A phenylalanine on a loop of the anti-sigma factor antagonist was the most distinctive residue of the site studied here, an aromatic ring beside a surface built largely from helices. The binder was a helical minibinder of 76 residues.

Target sequence: MQVIESGVEDLNLAALEGRLDTATVPAVEQDLLALVKGKGLVLDLSGVRFVSSAGLRVLLKAAKAARAGGSGFAACGLQPAVHEVFEIGGFLQIIPTFATRGEAIAALR

Starting binder: NPNPNSPLARRLRRIIRRLRRRIQRLRRRILYGDEGAEEETEEEAEYFETDTQLLAAIYESGSEEAAAARALLAAA

Predicted structure:
């Protein structure tokens, strides 16, 4: 997981790559939750080719934490198959998604 | 002119139904603490991974059959 400067004082930006699955989620879960609880988070998923149930679980936990803390949470760059998984699960109504980082940042400022 | 009864289309619909059930159960468990949302077993996790891998392969395929299957999904 790469934390990136968002250019916005109250907003974190992080990028994930590869897979979000049982093997990789433990390495990022705590950091992801801390980022969304501290201030808002834009999560760039353009490098993510695969999301398992464990990956979806951590994303749902982040969305829940953001709601509880009143911070924003958005995703961007979803690859087509990952986008379909979000559609199937009704995640697009829970996690606002955008084509680019810039659009997601603008939506959360 | 997608064929809704092709072997690939039928397989894709089964995968989507399985994924929908699994993901919506997970959603209820995490977001609402729904007691009816059971914990995922190791076997169920393997099927979920296999289903999502195949879905990804269909979306990455350039074949006419895969394109037709994706079109059927979009029409639903």
């Amino acid at each position: 997981m790469q934390v990136i400067e968002s250019g916005v004082e109250d907003l974190n930006l992080a990028a994930l790559e590869g897979r979000l699955d049982t093997a990789t989620v433990p390495a990022v879960e705590q950091d992801l939750l801390a980022l969304v609880k501290g201030k808002g988070l834009v999560l760039d998923l353009s490098g993510v080719r695969f999301v398992s149930s464990a990956g979806l679980r951590v994303l749902l936990k982040a969305a829940k934490a953001a709601r509880a803390g009143g911070s924003g949470f958005a995703a961007c760059g979803l690859q087509p198959a990952v986008h379909e998984v979000f559609e199937i699960g009704g995640f697009l109504q829970i996690i606002p998604t955008f084509a680019t980082r810039g659009e997601a940042i603008a939506a959360l400022r | 002119n997608p064929n809704p009864n092709s072997p690939l289309a039928r397989r894709l619909r089964r995968i989507i139904r399985r994924l929908r059930r699994r993901i919506q159960r997970l959603r209820r468990r995490i977001l609402y603490g729904d007691e009816g949302a059971e914990e995922e077993t190791e076997e169920e996790a393997e099927y979920f991974e296999t289903d999502t891998q195949l879905l990804a392969a269909i979306y990455e395929s350039g074949s006419e059959e895969a394109a037709a299957a994706r079109a059927l999904l979009a029409a639903a």

That phenylalanine, the target's F50, met the binder's second helix, while the first helix lay across the target's L56, L60, I88, F91 and I94. Every structure and every shift in binding described here was computed, and none was measured.

## Round 1

The binder changes were F48V+Q53M+L73K. In the second helix, F48 had rested on the target's S52 and S53, and Q53 on its F50; L73, in the third, had grazed its E84.

Association was predicted to be disfavored relative to the starting design. No reliable bound arrangement emerged, so contacts could not explain the result.

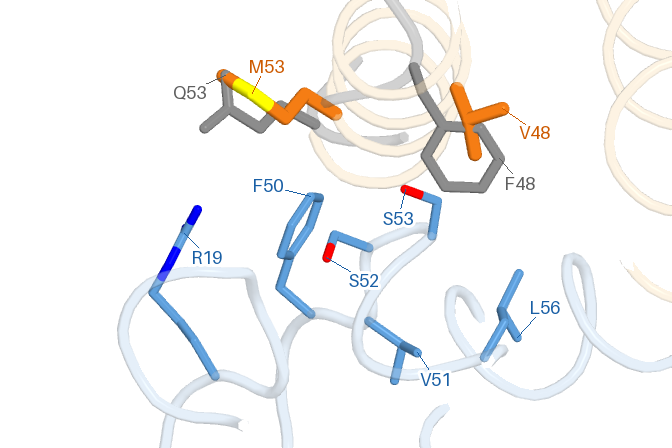
F48V+Q53M near the target's F50, S52 and S53, with old side chains gray, new ones orange and target residues blue. These views use one predicted model apiece and draw its polar contacts as dashes; only those that persist from model to model count as bonds in the text.

## Round 2

Next came L26I+E49T. The binder's L26, in the first helix, had touched the target's S53, L56, R57 and L60. E49, in the second, had touched the target's F50 and formed a salt bridge with its R19, close to its like-charged D21.

Modelled binding was essentially unaffected. I26 kept only S53 and R57, and T49 only F50. The binder's F48 gained the target's L56 and its E40 paired with R57, perhaps offsetting the losses.

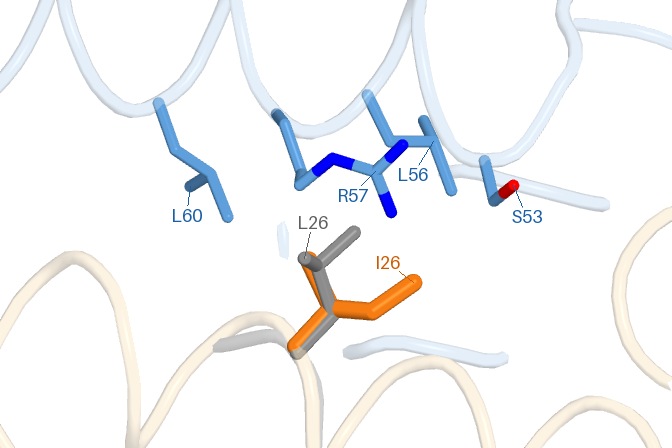
L26I beside the target's S53, L56, R57 and L60.

## Round 3

L19V+E49K altered the binder's L19, which lay on the target's I88, and E49, the partner of the target's R19.

With these in place, predicted binding was weaker than for the start. V19 scarcely reached I88, and K49 held no lasting contact. Shortening a hydrophobic side chain and placing a positive charge near an arginine could each have contributed.

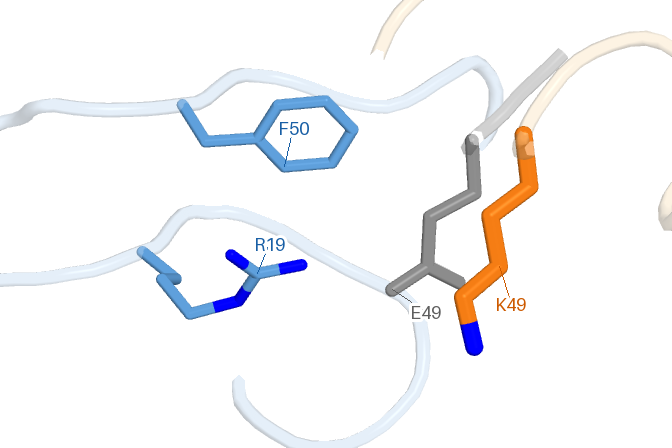
E49K near the target's R19 and F50.

## Round 4

I30V shortened a first-helix residue that touched the target's R57, L60 and K61 and hydrogen-bonded through its backbone to K64.

According to the prediction, the variant bound no differently from the start. V30 lost R57 but kept the rest, suggesting that the extra carbon mattered little.

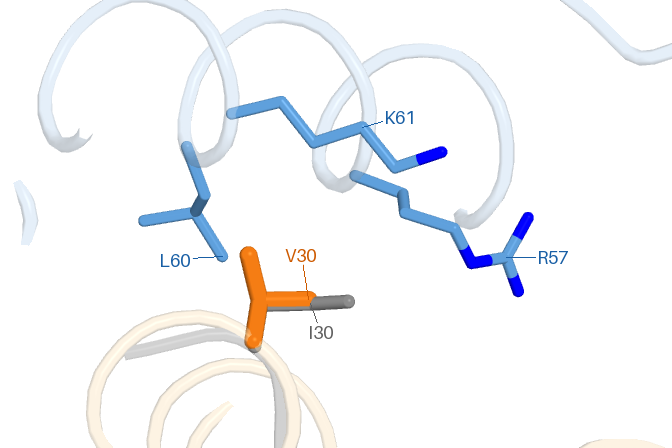
I30V against the target's R57, L60 and K61.

## Round 5

I23G+R27I altered successive turns of the first helix. I23 had contacted the target's L56, G89 and F91; R27 had lain on L60, F91 and I94 and hydrogen-bonded to the G89 backbone.

The variant looked like a better binder in the model and became the current lead. G23 only brushed the target, while I27 settled on its L60, G90 and I94. The binder's L31 left L60 for K64 and R67. A compact hydrophobic residue probably suited this nonpolar patch better than arginine, though neither change was tested alone.

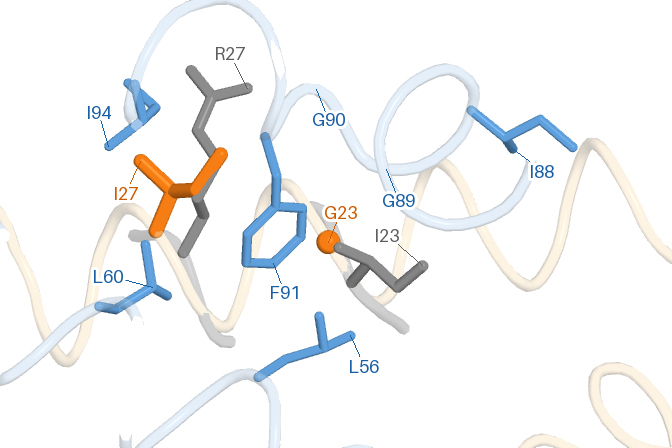
I23G+R27I facing the target's L56, L60, G89, F91 and I94.

## Round 6

L26F+I30W introduced aromatic rings. The binder's L26 had now been touching the target's L56 and F91, and I30 its R57, L60, K61 and K64.

Predicted association was strongly disfavored relative to the current lead. Both rings reached R57 and L60, but the hydrogen bond to K64 vanished, and the binder's I27 and L31 lost the target's L60 and R67, respectively. The added bulk may have kept the helix from seating properly.

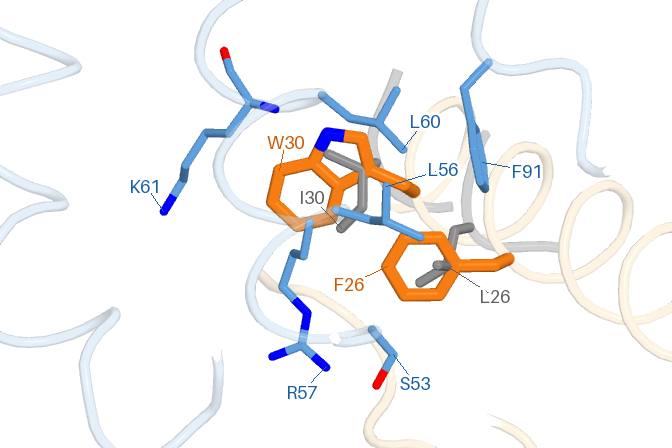
L26F+I30W among the target's L56, R57, L60, K61 and F91.

## Round 7

G23I+A56I enlarged two small binder residues. G23 had skimmed the target's G89 and F91, and A56, in the second helix, its R49 and A81.

Computed binding stayed level with the current lead, which was retained. I23 regained the target's L56, G89 and F91, and I56 reached its F50 and A81. That isoleucine could return without evident cost hinted that R27I had driven the earlier gain, although A56I clouded the comparison.

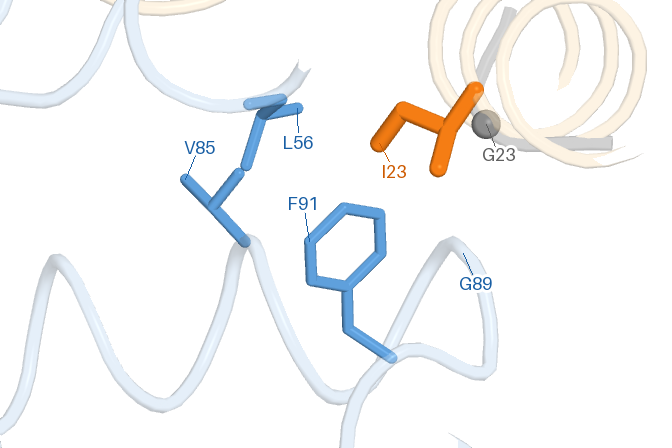
G23I near the target's L56, V85, G89 and F91.

## Round 8

L19I+E49D made two conservative swaps in the binder. L19 had contacted the target's I88, and E49 its R19 and F50.

With both in place, binding was predicted to be stronger, and this became the current lead. I19 stayed on I88. D49 gave up the salt bridge, instead touching the target's S52 and hydrogen-bonding to its S53 backbone. Aspartate often caps the exposed backbone at the start of a helix, which plausibly helped here, though L19I may have contributed.

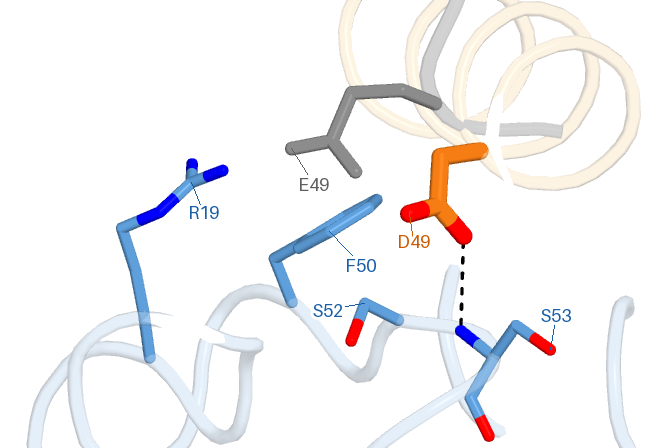
E49D among the target's R19, F50, S52 and S53.

## Round 9

The changes were I27L+I30L+E40D. I27 had covered the target's L60, G90, F91 and I94, and I30 its R57, L60 and K61. E40, in a binder loop, had bonded to the target's S53 and R57.

According to the prediction, the variant bound worse than the current lead. L27 lost G90, L30 lost R57 and K61, and D40 kept only the R57 salt bridge. The binder's L31 also slipped off the target's A63, K64 and R67. Side-chain branching, as well as hydrophobicity, may have mattered.

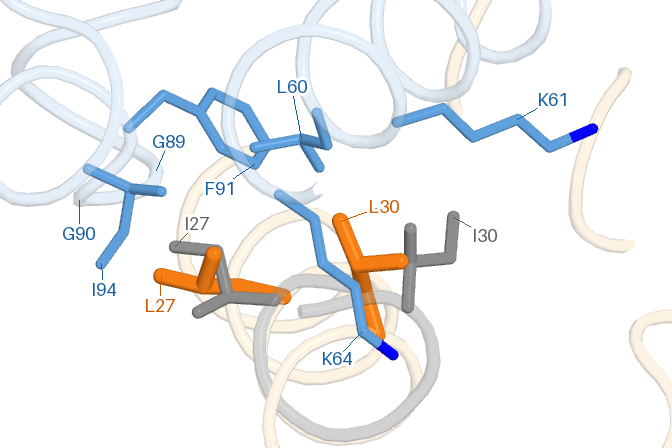
I27L+I30L near the target's L60, K61, G90, F91 and I94.

## Round 10

I30V was tried on the current lead, where I30 still met the target's R57, L60, K61 and K64.

The modelled variant looked like neither a better nor a worse binder. V30 again released R57 and kept the others. Valine branches next to the backbone as isoleucine does, which may explain the tolerance.

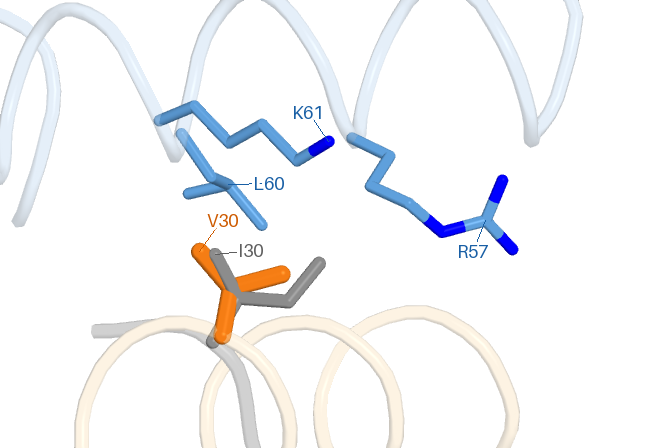
I30V beside the target's R57, L60 and K61.

## Round 11

L31A+F48K replaced two hydrophobic binder residues. L31 had spanned the target's A63, K64, R67 and I94, and F48 had sat on its S53 and L56.

Association was computed to be disfavored relative to the current lead. A31 hardly reached K64 and R67, and K48 found no stable partner. Lost nonpolar packing in both helices was the likely cause.

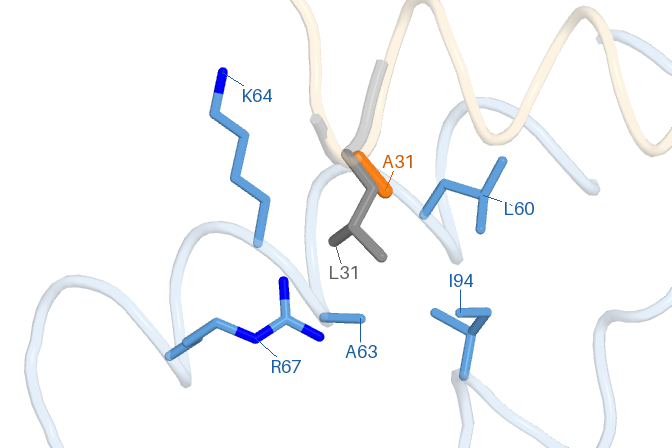
L31A facing the target's A63, K64, R67 and I94.

## Round 12

G23E+L73F altered two binder residues in marginal contact, G23 with the target's G89 and F91, and L73 with its E84.

Interaction was predicted to be less favorable than for the current lead. E23 touched the target's L56, V85, G89 and F91 and hydrogen-bonded to the G89 backbone, while F73 made no consistent contact. Since both glycine and isoleucine had been accommodated at binder position 23, burying a charge there was the more likely problem than size.

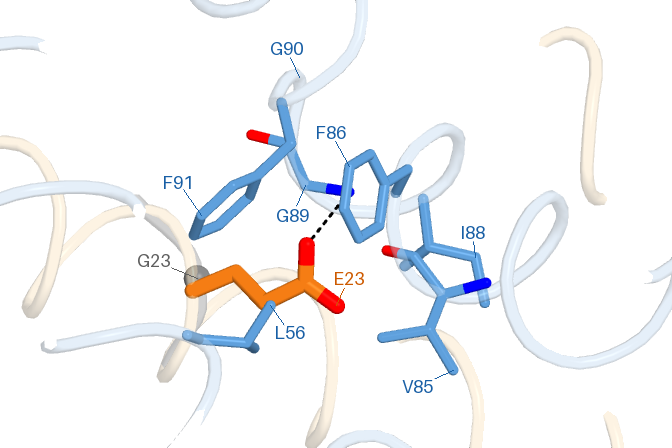
G23E among the target's L56, V85, G89 and F91.

## Round 13

R22F replaced a first-helix arginine that had no persistent contact with the target.

With F22 in place, modelled binding was stronger, giving a new current lead. The ring lay against the target's S53, the binder's L26 recovered L56 and L60, and D49 added a hydrogen bond to S53, although E40 lost its bonds. This single change earned the credit, probably by extending the binder's hydrophobic face.

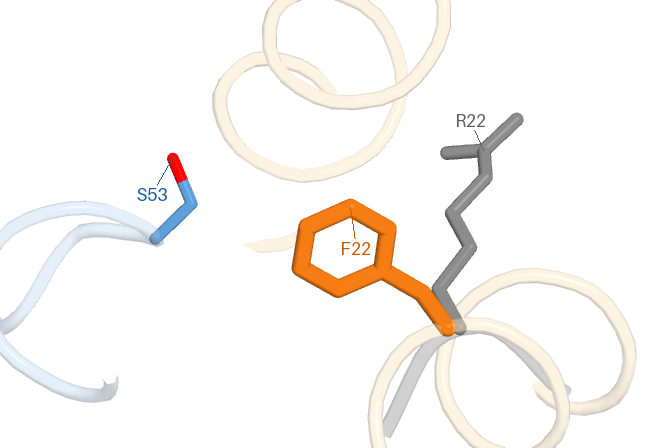
R22F next to the target's S53.

## Round 14

I16A+L26Q altered the first helix, where I16 had touched the target's I88, and L26 its L56, R57 and L60.

The prediction had this variant binding worse than the current lead. A16 still reached I88, but Q26 kept only R57. A polar amide was presumably a poor match for the target's leucines, though the smaller A16 could have shared the blame.

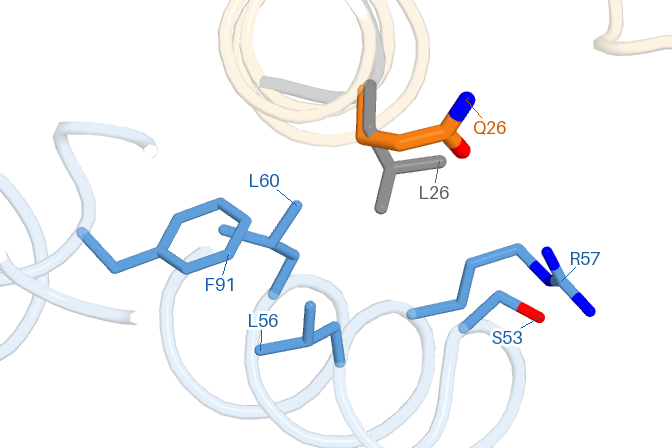
L26Q near the target's L56, R57 and L60.

## Round 15

Q53N+A56R altered the binder's second helix. Q53 had leaned on the target's F50, and A56 had just reached its A81.

In the model, the variant looked no better or worse than the current lead, which stayed. N53 and R56 both touched F50, but the binder's T52 lost it, and R56 sat near the target's positive R19. Gains and costs may have cancelled.

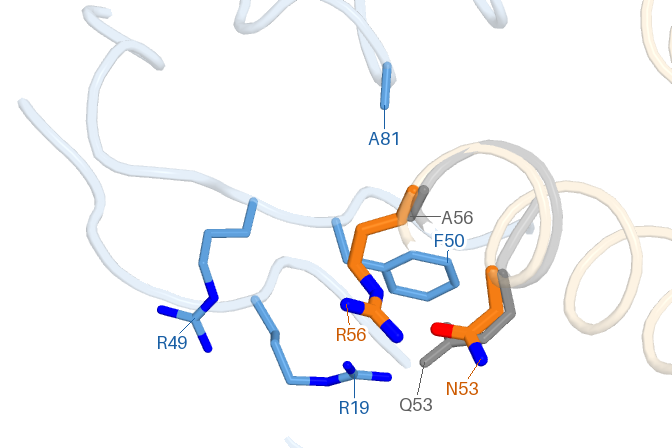
Q53N+A56R around the target's R19, F50 and A81.

## Round 16

Q24R replaced a first-helix glutamine in faint contact with the target's G89.

Predicted association was on par with the current lead, so the change was not kept. R24 was equally peripheral, apparently leaving its charge little to act on.

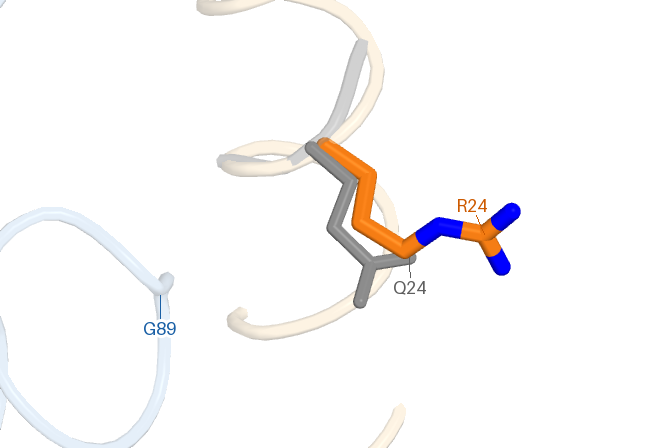
Q24R near the target's G89.

## Round 17

I19L+I27R+D49E restored three starting residues. The binder's I19 had touched the target's I88; I27 its L60, G90, F91 and I94; and D49 its S52 and S53.

Computed interaction was disfavored against the current lead. L19 kept I88. R27 regained the G89 hydrogen bond but missed L60 and I94, while E49 returned to the target's R19 and F50. The restored polar bonds seemingly could not replace the hydrophobic packing and the bonds to S53.

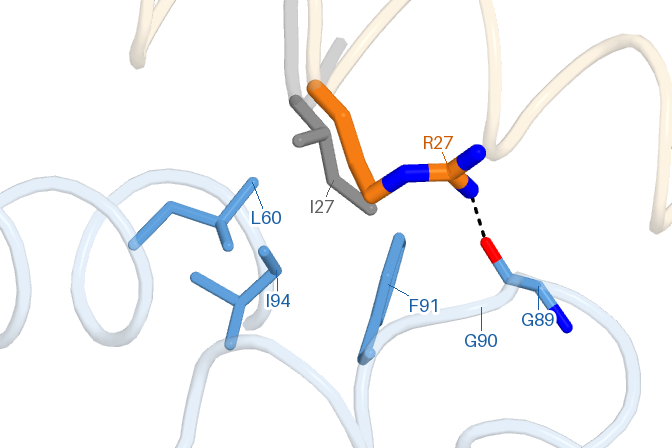
I27R beside the target's L60, G89, G90, F91 and I94.

## Round 18

The binder changes were E40P+Q53E+L55V. E40 no longer had a regular partner, Q53 lay on the target's F50, and L55, in the second helix, loosely touched its A81, E84, V85 and I88.

With all three in place, predicted binding was stronger, and the variant became the current lead. E53 kept F50 and formed a salt bridge with the target's R19, and V55 nestled against A81 and V85. P40 only skimmed the target's R57, but the binder's E39 paired with it. Charge pairing and closer packing could both have helped.

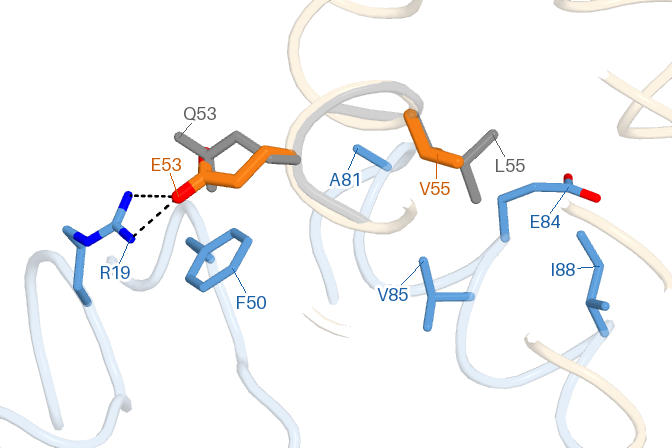
Q53E+L55V near the target's R19, F50, A81 and V85.

## Round 19

I30V was tested again, with the binder's I30 resting on the target's R57, L60 and K61.

According to the prediction, it bound much like the current lead and was not adopted. V30 kept the same partners, so the two side chains appeared interchangeable.

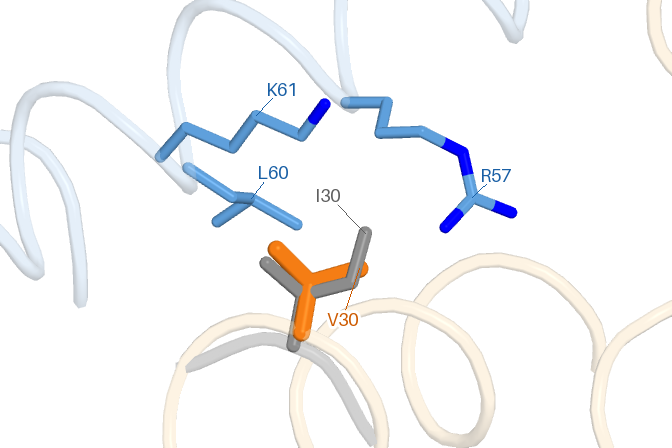
I30V on the target's R57, L60 and K61.

## The resulting design

The best design was that of round 18, carrying L19I+R22F+I23G+R27I+E40P+E49D+Q53E+L55V. It was predicted to bind far better than the start, with a confidently modelled interface.

Final binder: NPNPNSPLARRLRRIIRRIRRFGQRLIRRILYGDEGAEEPTEEEAEYFDTDTELVAAIYESGSEEAAAARALLAAA

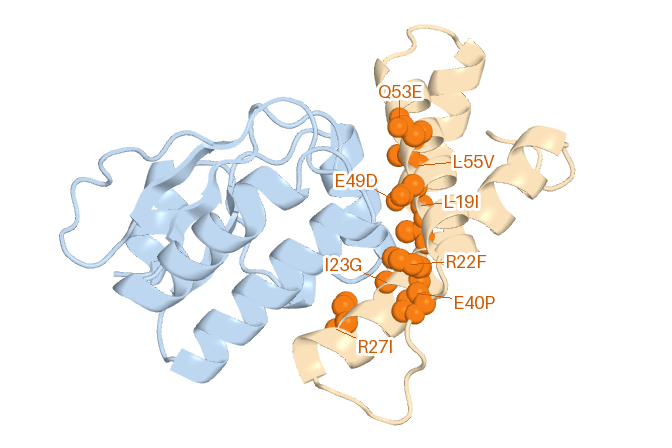
The final complex, with the target pale blue, the binder pale orange and side chains that differ from the start as orange spheres.

## What the target wanted

The predictions favored a hydrophobic face along the binder's first helix: isoleucines at 16 and 19 on the target's I88, phenylalanine at 22 on its S53, and L26, I27, isoleucine or valine at 30, and L31 across the surface around its L56, L60, F91 and I94. Binder position 23 accepted glycine or isoleucine.

On the second helix, they favored F48 over the target's L56 and V85, a short acid at 49 bonding to its S53, glutamate at 53 pairing with its R19 beside F50, and valine at 55 against its A81 and V85. The binder's Y59 held the target's P80, A81 and E84, but was never varied.

The predictions argued against large rings at binder positions 26 and 30 together, charged or polar residues at 23, 26 and 27, lysine at 49, and trimming L31 or replacing F48. Most of these preferences came from combined changes and remained inferences, with R22F the only predicted gain traced to one change.